Nanobody designs against Veg protein from Bacillota

Target sequence: MTELERIKQEMERNIGKKVWVKAKRGRSKSVVNEGVINQTFPSVFTIQIQDDGTTGVLSYTYGDILTRNLELKIME

Starting nanobody, numbered sequentially along the chain: QVQLQESGGGLVQPGGSLRLSCTASESTFGIYLMGWYRQISGKERELVARIKIGDGSTDYSDSVKGRFTITRDNTKNTVYLQMNSLKRGDTAVYYCNAEEDRRYFELEIWGQGTQVTVSS

Backbone model:
């Protein structure tokens, strides 16, 4: 089983949980989002966010978790 | 799944003492930080004290420094908060918190809370 497959399985186990994600954008820039782990796909997972009463969906790759370009904190 | 069980809350007079305890439901390799937060009515939850599992270093909020002490019993997966010289302003719900380093992400774990009331 590859590391990417292990990461996908971990995300699948955590669907429905609150999550804080921090994505690196360039050398010194990061973007933080909070939401709920929504769906998993072969190469990406999604989080559902609330933006002023409107539901949005953001997607992130498992590869970015593996390379630490995406940091996650999952909250029970 | 790790769960946190708090105990030791209650009613105490100003100047009194209480000892809170928090036990993790299982020993996990990945828990690296445990501590206590509190929520004073009408305010956001705030740090009280925390302890790093690896080296035992501690961190306290200024409002409790010198009065509260966090300690850990590694053999029981338990942390304690000794609360001395209690003041009416310490009245709050106290929550145990743990952070677990899972291989690909961090997991934040909260207890249900225990009420501490300082009154007379």
């Amino acid at each position: 089983m590859t590391e990417l497959e292990r990461i996908k399985q971990e995300m699948e186990r955590n669907i429905g949980k609150k999550v804080w994600v921090k994505a690196k954008r360039g050398r010194s820039k990061s973007v933080v989002n909070e939401g709920v782990i929504n769906q998993t796909f072969p190469s990406v997972f999604t989080i559902q966010i609330q933006d002023d009463g409107t539901t949005g969906v953001l997607s992130y790759t498992y590869g970015d978790i593996l390379t630490r370009n995406l940091e996650l904190k999952i909250m029970e | 799944q790790v769960q946190l069980q708090e105990s030791g809350g209650g009613l105490v007079q100003p100047g009194g003492s209480l000892r809170l305890s928090c036990t993790a439901s299982e020993s996990t390799f990945g828990i690296y930080l445990m501590g206590w937060y509190r929520q004073i009515s009408g305010k956001e939850r705030e740090l009280v004290a925390r302890i790093k599992i690896g080296d035992g270093s501690t961190d306290y909020s200024d409002s409790v420094k010198g009065r509260f002490t966090i300690t850990r019993d590694n053999t029981k997966n338990t942390v304690y908060l000794q609360m001395n010289s209690l003041k009416r302003g310490d009245t709050a719900v106290y929550y145990c918190n743990a952070e677990e380093d899972r291989r690909y992400f961090e997991l934040e774990i909260w207890g249900q809370g225990t009420q501490v009331t300082v009154s007379s």

All structures and binding outcomes here are computed predictions, not measurements.

The first design changes arginine 102 to valine and tyrosine 104 to asparagine, both in the binder's CDR3 loop. Arg102 forms a salt bridge with target Glu10, while Tyr104 hydrogen-bonds to target Glu3 and rests against Ile7 and Ile65. The design underperforms the parent sequence in silico. It has no reliable placement, perhaps from losing the charge pair, the ring or both.

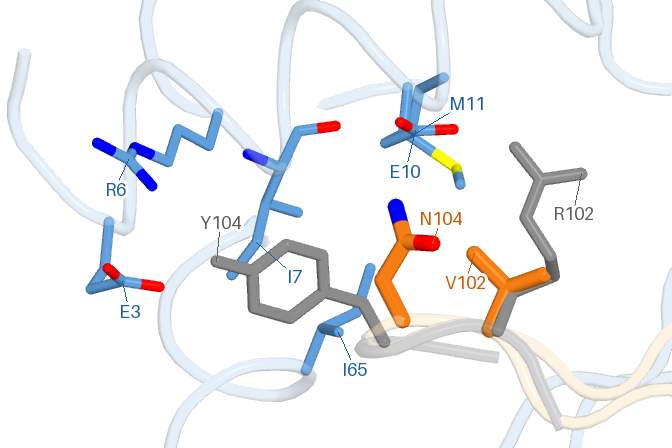
Arginine 102 to valine and tyrosine 104 to asparagine, overlaid on the parent pose near target Glu3, Ile7, Glu10 and Ile65, with old side chains gray, new ones orange and target residues blue. The close-ups each come from a single predicted structure, whose polar contacts are dashed; the text follows the consensus of the predictions, so the two can differ.

Next come arginine 102 to isoleucine and arginine 103 to tyrosine. These CDR3 arginines pair with target Glu10 and Glu3, respectively. Predicted binding is far worse. No dependable pose emerges, possibly because an acidic helical surface loses its positive partners.

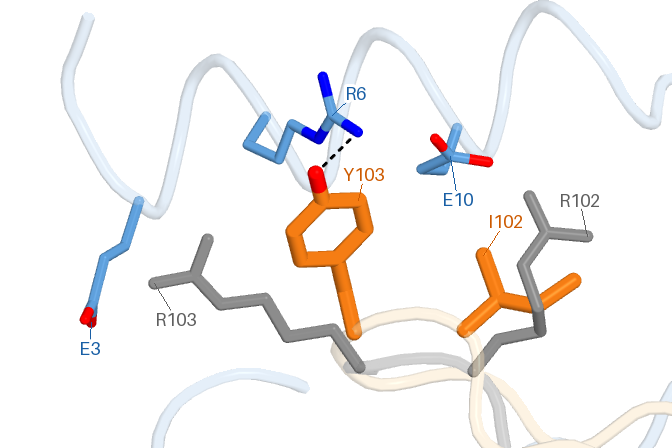
Arginine 102 to isoleucine and arginine 103 to tyrosine, with target Glu3, Arg6 and Glu10.

Leucine 107 to arginine replaces a CDR3 side chain lying against target Ile74. This design is predicted to bind worse. Its position is uncertain, but a charged group is probably a poor partner for isoleucine.

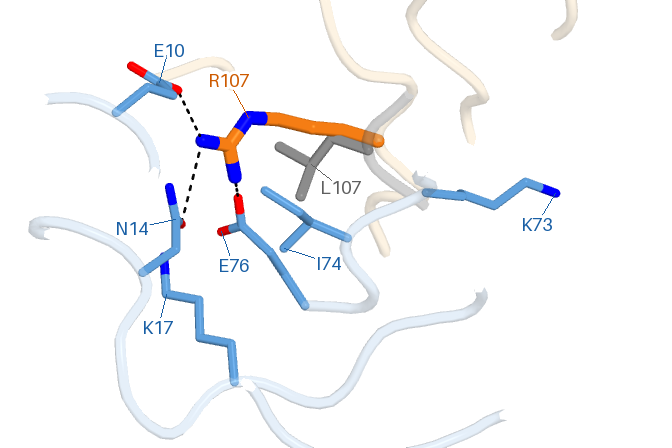
Leucine 107 to arginine, with target Glu10, Asn14 and Ile74.

Glutamate 106 to leucine alters a CDR3 residue that touches target Lys73 and makes backbone hydrogen bonds with Leu72 and Ile74 of the same strand. The design outperforms in silico and becomes the parent sequence. The contacts are unchanged and do not explain the gain, though leucine may better suit the hydrocarbon stem of Lys73.

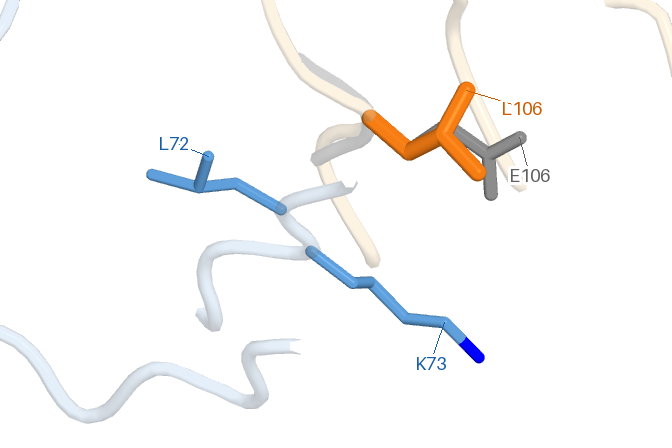
Glutamate 106 to leucine, with target Leu72 and Lys73.

Glutamate 99 to alanine and arginine 103 to isoleucine remove CDR3 salt bridges to target Lys73 and Glu3, respectively. In silico, the pair underperforms by a wide margin. The binder finds no settled pose, suggesting that at least one of these charges matters.

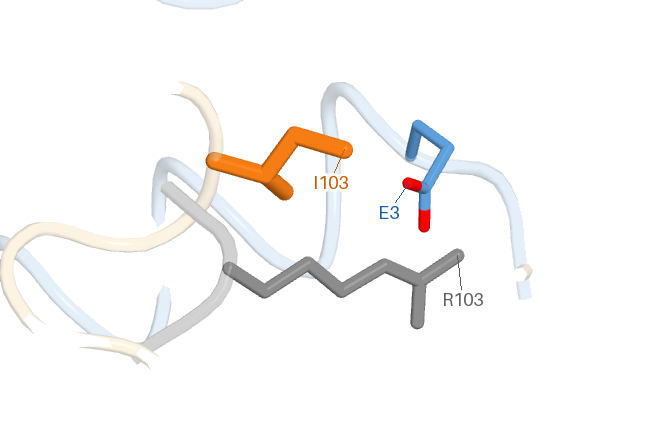
Arginine 103 to isoleucine, with target Glu3.

Glutamate 108 to tryptophan is tried alone. This CDR3 glutamate lies against target Lys73 and Met75, its backbone bonded to Ile74 and Glu76. The design is predicted to bind far worse. It cannot be placed reliably; the bulky ring may disrupt the backbone pairing, and a negative charge beside Lys73 is also lost.

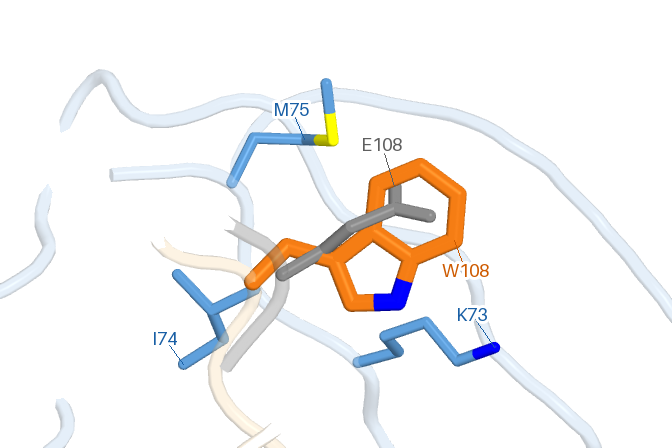
Glutamate 108 to tryptophan, with target Lys73, Ile74 and Met75.

Another design combines leucine 33 to glutamate in CDR1 with leucine 107 to tyrosine. Leu33 makes no lasting target contact, while Leu107 touches target Ile74 and Glu76. The design is predicted to bind better, and both edits enter the parent sequence. Tyr107 keeps those contacts and adds hydrogen bonds to target Glu10 and Asn14, spanning strand and helix. Glu33 stays clear of the target, so tyrosine is the likelier cause, although this comparison cannot separate them.

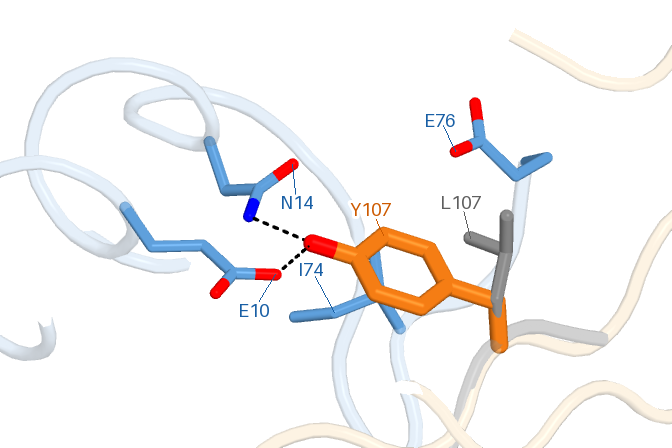
Leucine 107 to tyrosine, with target Glu10, Asn14, Ile74 and Glu76.

Arginine 102 to lysine modifies a residue that now only grazes target Glu10 and Glu76. The design performs about the same in silico, and the parent sequence stays. Lys102 has no persistent contact, suggesting that this position now contributes little.

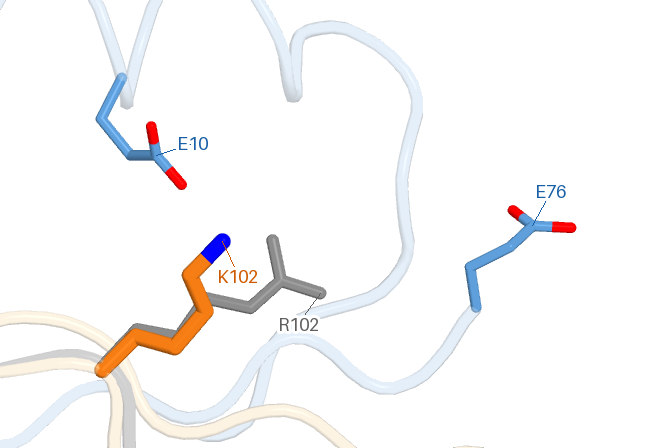
Arginine 102 to lysine, with target Glu10 and Glu76.

Tyrosine 104 to arginine replaces a ring that hydrogen-bonds to target Glu3 and now sits against Ile7, Ile65 and Leu66. Binding is predicted to be worse. Arg104 touches target Ile65 and bonds to the Leu66 backbone, but loses Glu3 and Ile7 and approaches Arg68. Poorer nonpolar coverage and like-charge repulsion could both contribute.

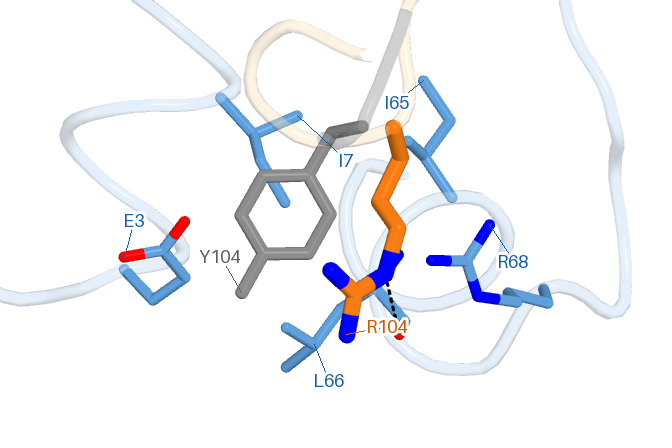
Tyrosine 104 to arginine, with target Glu3, Ile7, Ile65, Leu66 and Arg68.

Arginine 103 to asparagine accompanies tyrosine 107 to glutamine. Arg103 pairs with target Glu3 and has a backbone-mediated hydrogen bond with Arg68; Tyr107 links target Glu10 and Asn14 to Ile74. The result underperforms heavily in silico. The binder shifts: Asn103 lies against target Glu10, Gln107 makes no consistent contact, and binder Glu99 loses its salt bridge to Lys73. A new bridge from binder Asp101 to target Arg68 apparently cannot compensate.

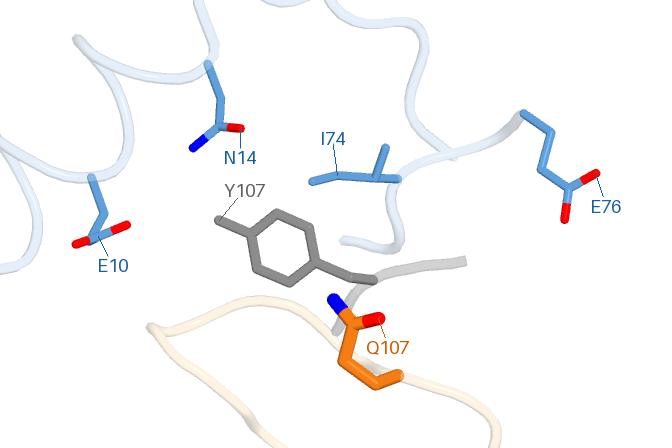
Tyrosine 107 to glutamine, with target Glu10, Asn14, Ile74 and Glu76.

Leucine 106 to glutamate is paired with tyrosine 107 to arginine. Leu106 rests on target Glu71 and Lys73, while Tyr107 bonds to Glu10 and Asn14. This combination is predicted to bind much worse. No trustworthy pose results, consistent with both incoming residues having fared worse than leucine at these positions.

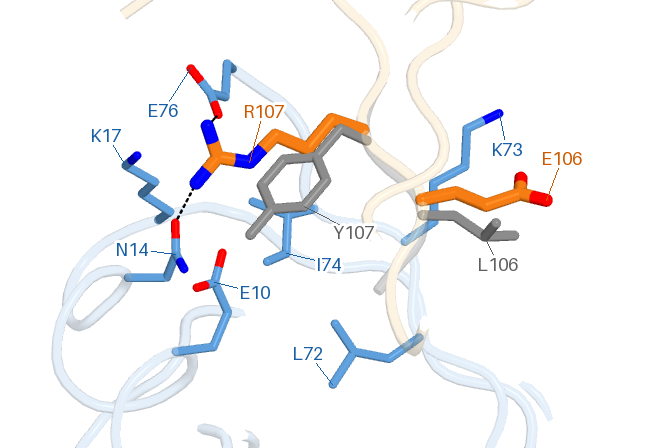
Leucine 106 to glutamate and tyrosine 107 to arginine, with target Glu10, Asn14, Leu72, Lys73 and Ile74.

Arginine 102 to glycine removes the side chain that brushes target Glu10 and Glu76. Predicted binding is essentially unchanged, and the edit is not kept. Gly102 has no stable contact, and binder Arg103 loses its links to target Glu3 and Arg68. Binder Phe105 gains contact with target Ile65 and Leu72, which may offset that loss.

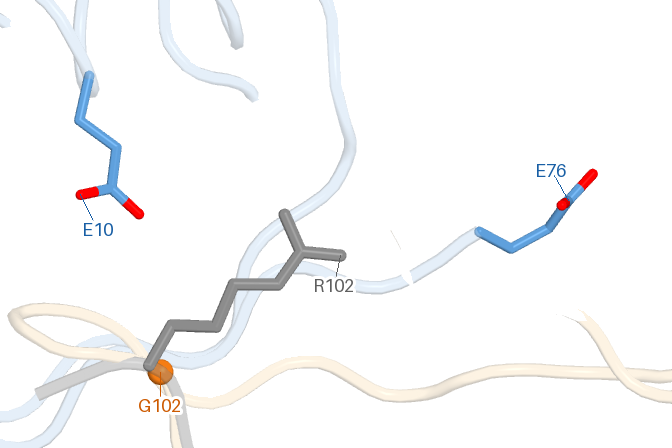
Arginine 102 to glycine, with target Glu10 and Glu76.

Tyrosine 104 to serine takes the ring away from target Glu3, Ile7, Ile65 and Leu66. It underperforms in silico. Ser104 only skims target Arg6, Ile65 and Leu72, so it seems too small to cover this patch, despite retaining a hydroxyl.

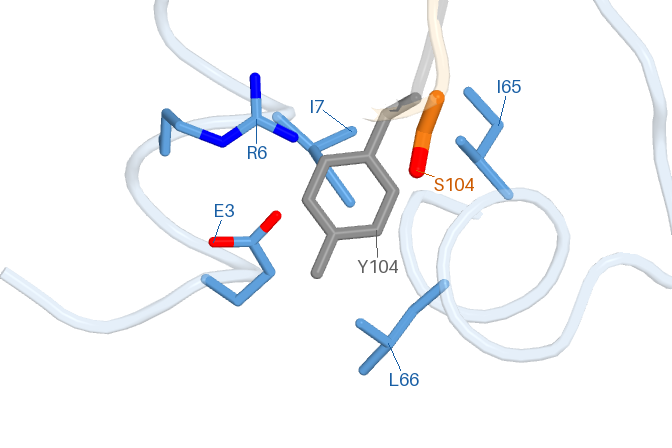
Tyrosine 104 to serine, with target Glu3, Arg6, Ile7, Ile65 and Leu66.

Tyrosine 104 to leucine and tyrosine 107 to tryptophan replace the residues that hydrogen-bond to target Glu3 and to Glu10 and Asn14, respectively. The prediction is for far worse binding. The pose is unresolved; leucine cannot make the Glu3 bond and tryptophan may fit poorly, but neither is tested alone.

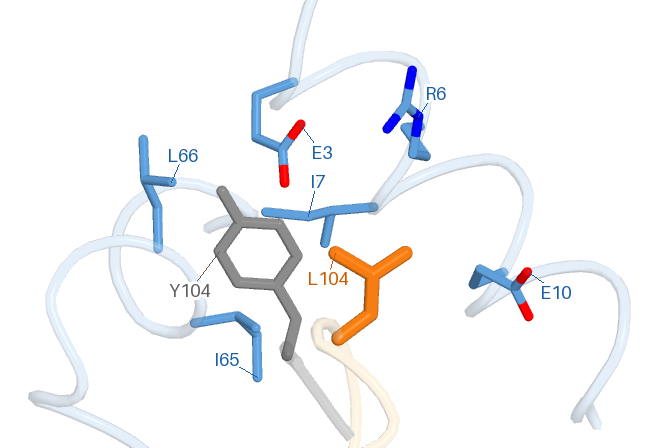
Tyrosine 104 to leucine, with target Glu3, Ile7, Ile65 and Leu66.

Arginine 103 to aspartate comes with phenylalanine 105 to arginine. Arg103 pairs with target Glu3, and Phe105, also in CDR3, nestles among target Ile7, Glu10, Met11 and Ile74. The design greatly underperforms in silico. It lacks a credible pose, plausibly because aspartate repels Glu3 or arginine brings charge into a mostly nonpolar site.

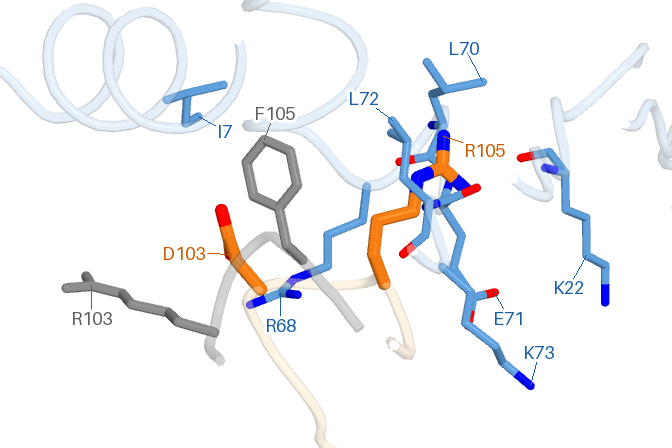
Arginine 103 to aspartate and phenylalanine 105 to arginine, overlaid on the parent pose, with target Ile7, Arg68, Glu71 and Leu72.

Arginine 103 to phenylalanine and glutamate 108 to serine alter residues that engage target Glu3 and the Lys73 to Glu76 stretch, respectively. Together they are predicted to bind worse. Phe103 leans on target Arg6 and Glu10, and Ser108 makes only glancing contact with Lys73 and Ile74. Binder Arg102 regains its bridge to Glu10, but this seems not to make up for the lost Glu3 pairing and backbone bonds.

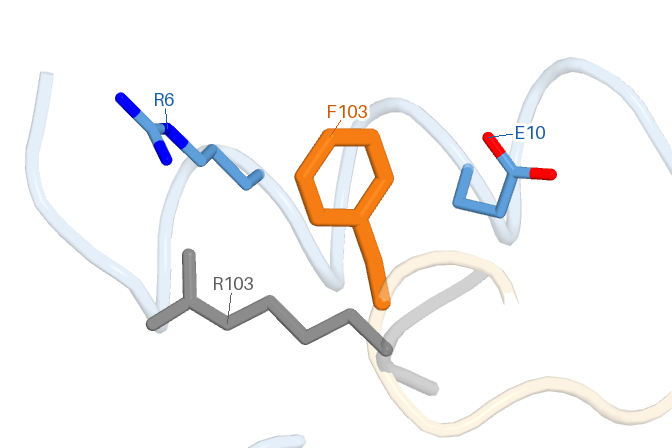
Arginine 103 to phenylalanine, with the parent overlaid on the new pose beside target Arg6 and Glu10.

Glutamate 99 to aspartate is combined with tyrosine 104 to tryptophan. Glu99 pairs with target Lys73, and Tyr104 bonds to target Glu3 while covering Ile7, Ile65 and Leu66. This design strongly outperforms in silico and becomes the parent sequence. Asp99 keeps the salt bridge and also presses against Lys73. Trp104 preserves the tyrosine's contacts and reaches target Arg68. A broader ring that still donates a hydrogen bond plausibly helps, but the credit cannot be divided between the edits.

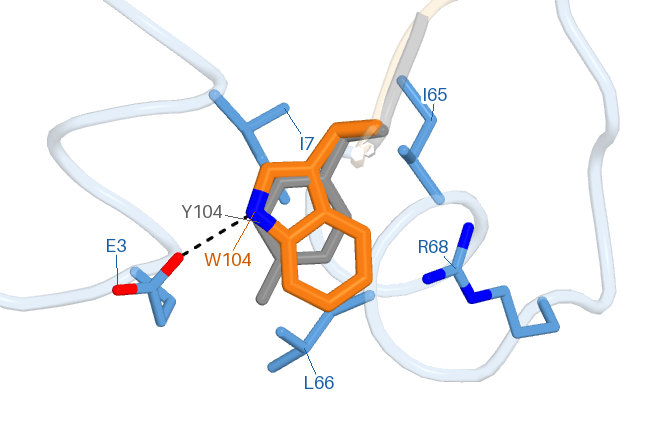
Tyrosine 104 to tryptophan, with target Glu3, Ile7, Ile65, Leu66 and Arg68.

Phenylalanine 105 to glycine removes a ring seated among target Ile7, Glu10, Met11, Leu72 and Ile74. The design is predicted to bind far worse. No convincing pose remains, probably because glycine leaves the space between helix and strand empty and loosens the loop.

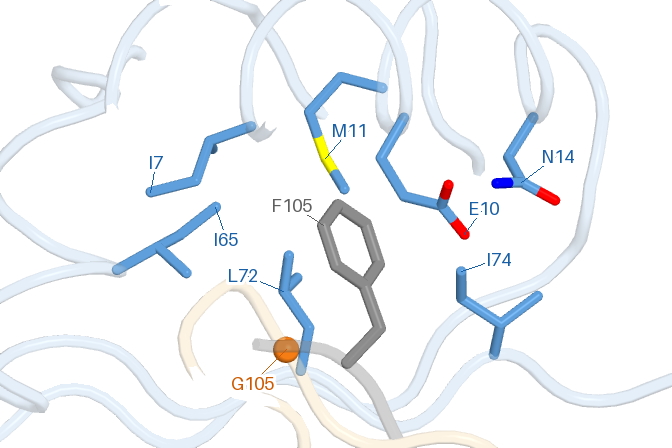
Phenylalanine 105 to glycine, with target Ile7, Glu10, Met11, Leu72 and Ile74.

The best design carries leucine 33 to glutamate, glutamate 99 to aspartate, tyrosine 104 to tryptophan, glutamate 106 to leucine and leucine 107 to tyrosine. It is predicted to bind far better than the starting nanobody, with a confidently modelled interface.

Its sequence: QVQLQESGGGLVQPGGSLRLSCTASESTFGIYEMGWYRQISGKERELVARIKIGDGSTDYSDSVKGRFTITRDNTKNTVYLQMNSLKRGDTAVYYCNADEDRRWFLYEIWGQGTQVTVSS

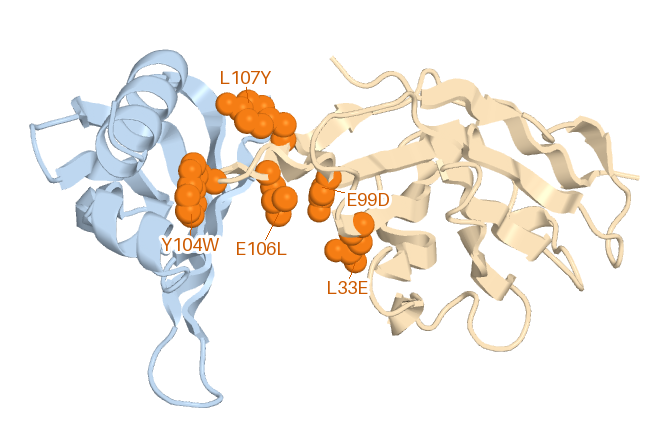
The whole final complex, target pale blue and binder pale orange, with side chains that differ from the start as orange spheres.

Against this target, the predictions favor a CDR3 that pairs its backbone with target Leu72 and Ile74 and lays aromatic rings against the neighboring helices. Binder position 105 suits phenylalanine, among target Ile7, Met11 and Ile74. Position 104 suits a large ring that can hydrogen-bond to target Glu3, and position 107 a tyrosine reaching Glu10 and Asn14. Along the target strand, leucine is preferred at binder position 106 and glutamate at 108. An acid at 99 facing target Lys73 and an arginine at 103 facing Glu3 also appear useful, though neither was changed alone, while position 102 is tolerant once Tyr107 is present. The predictions disfavor small side chains at 104 or 105, arginine at 104 or 107, and tryptophan at 108.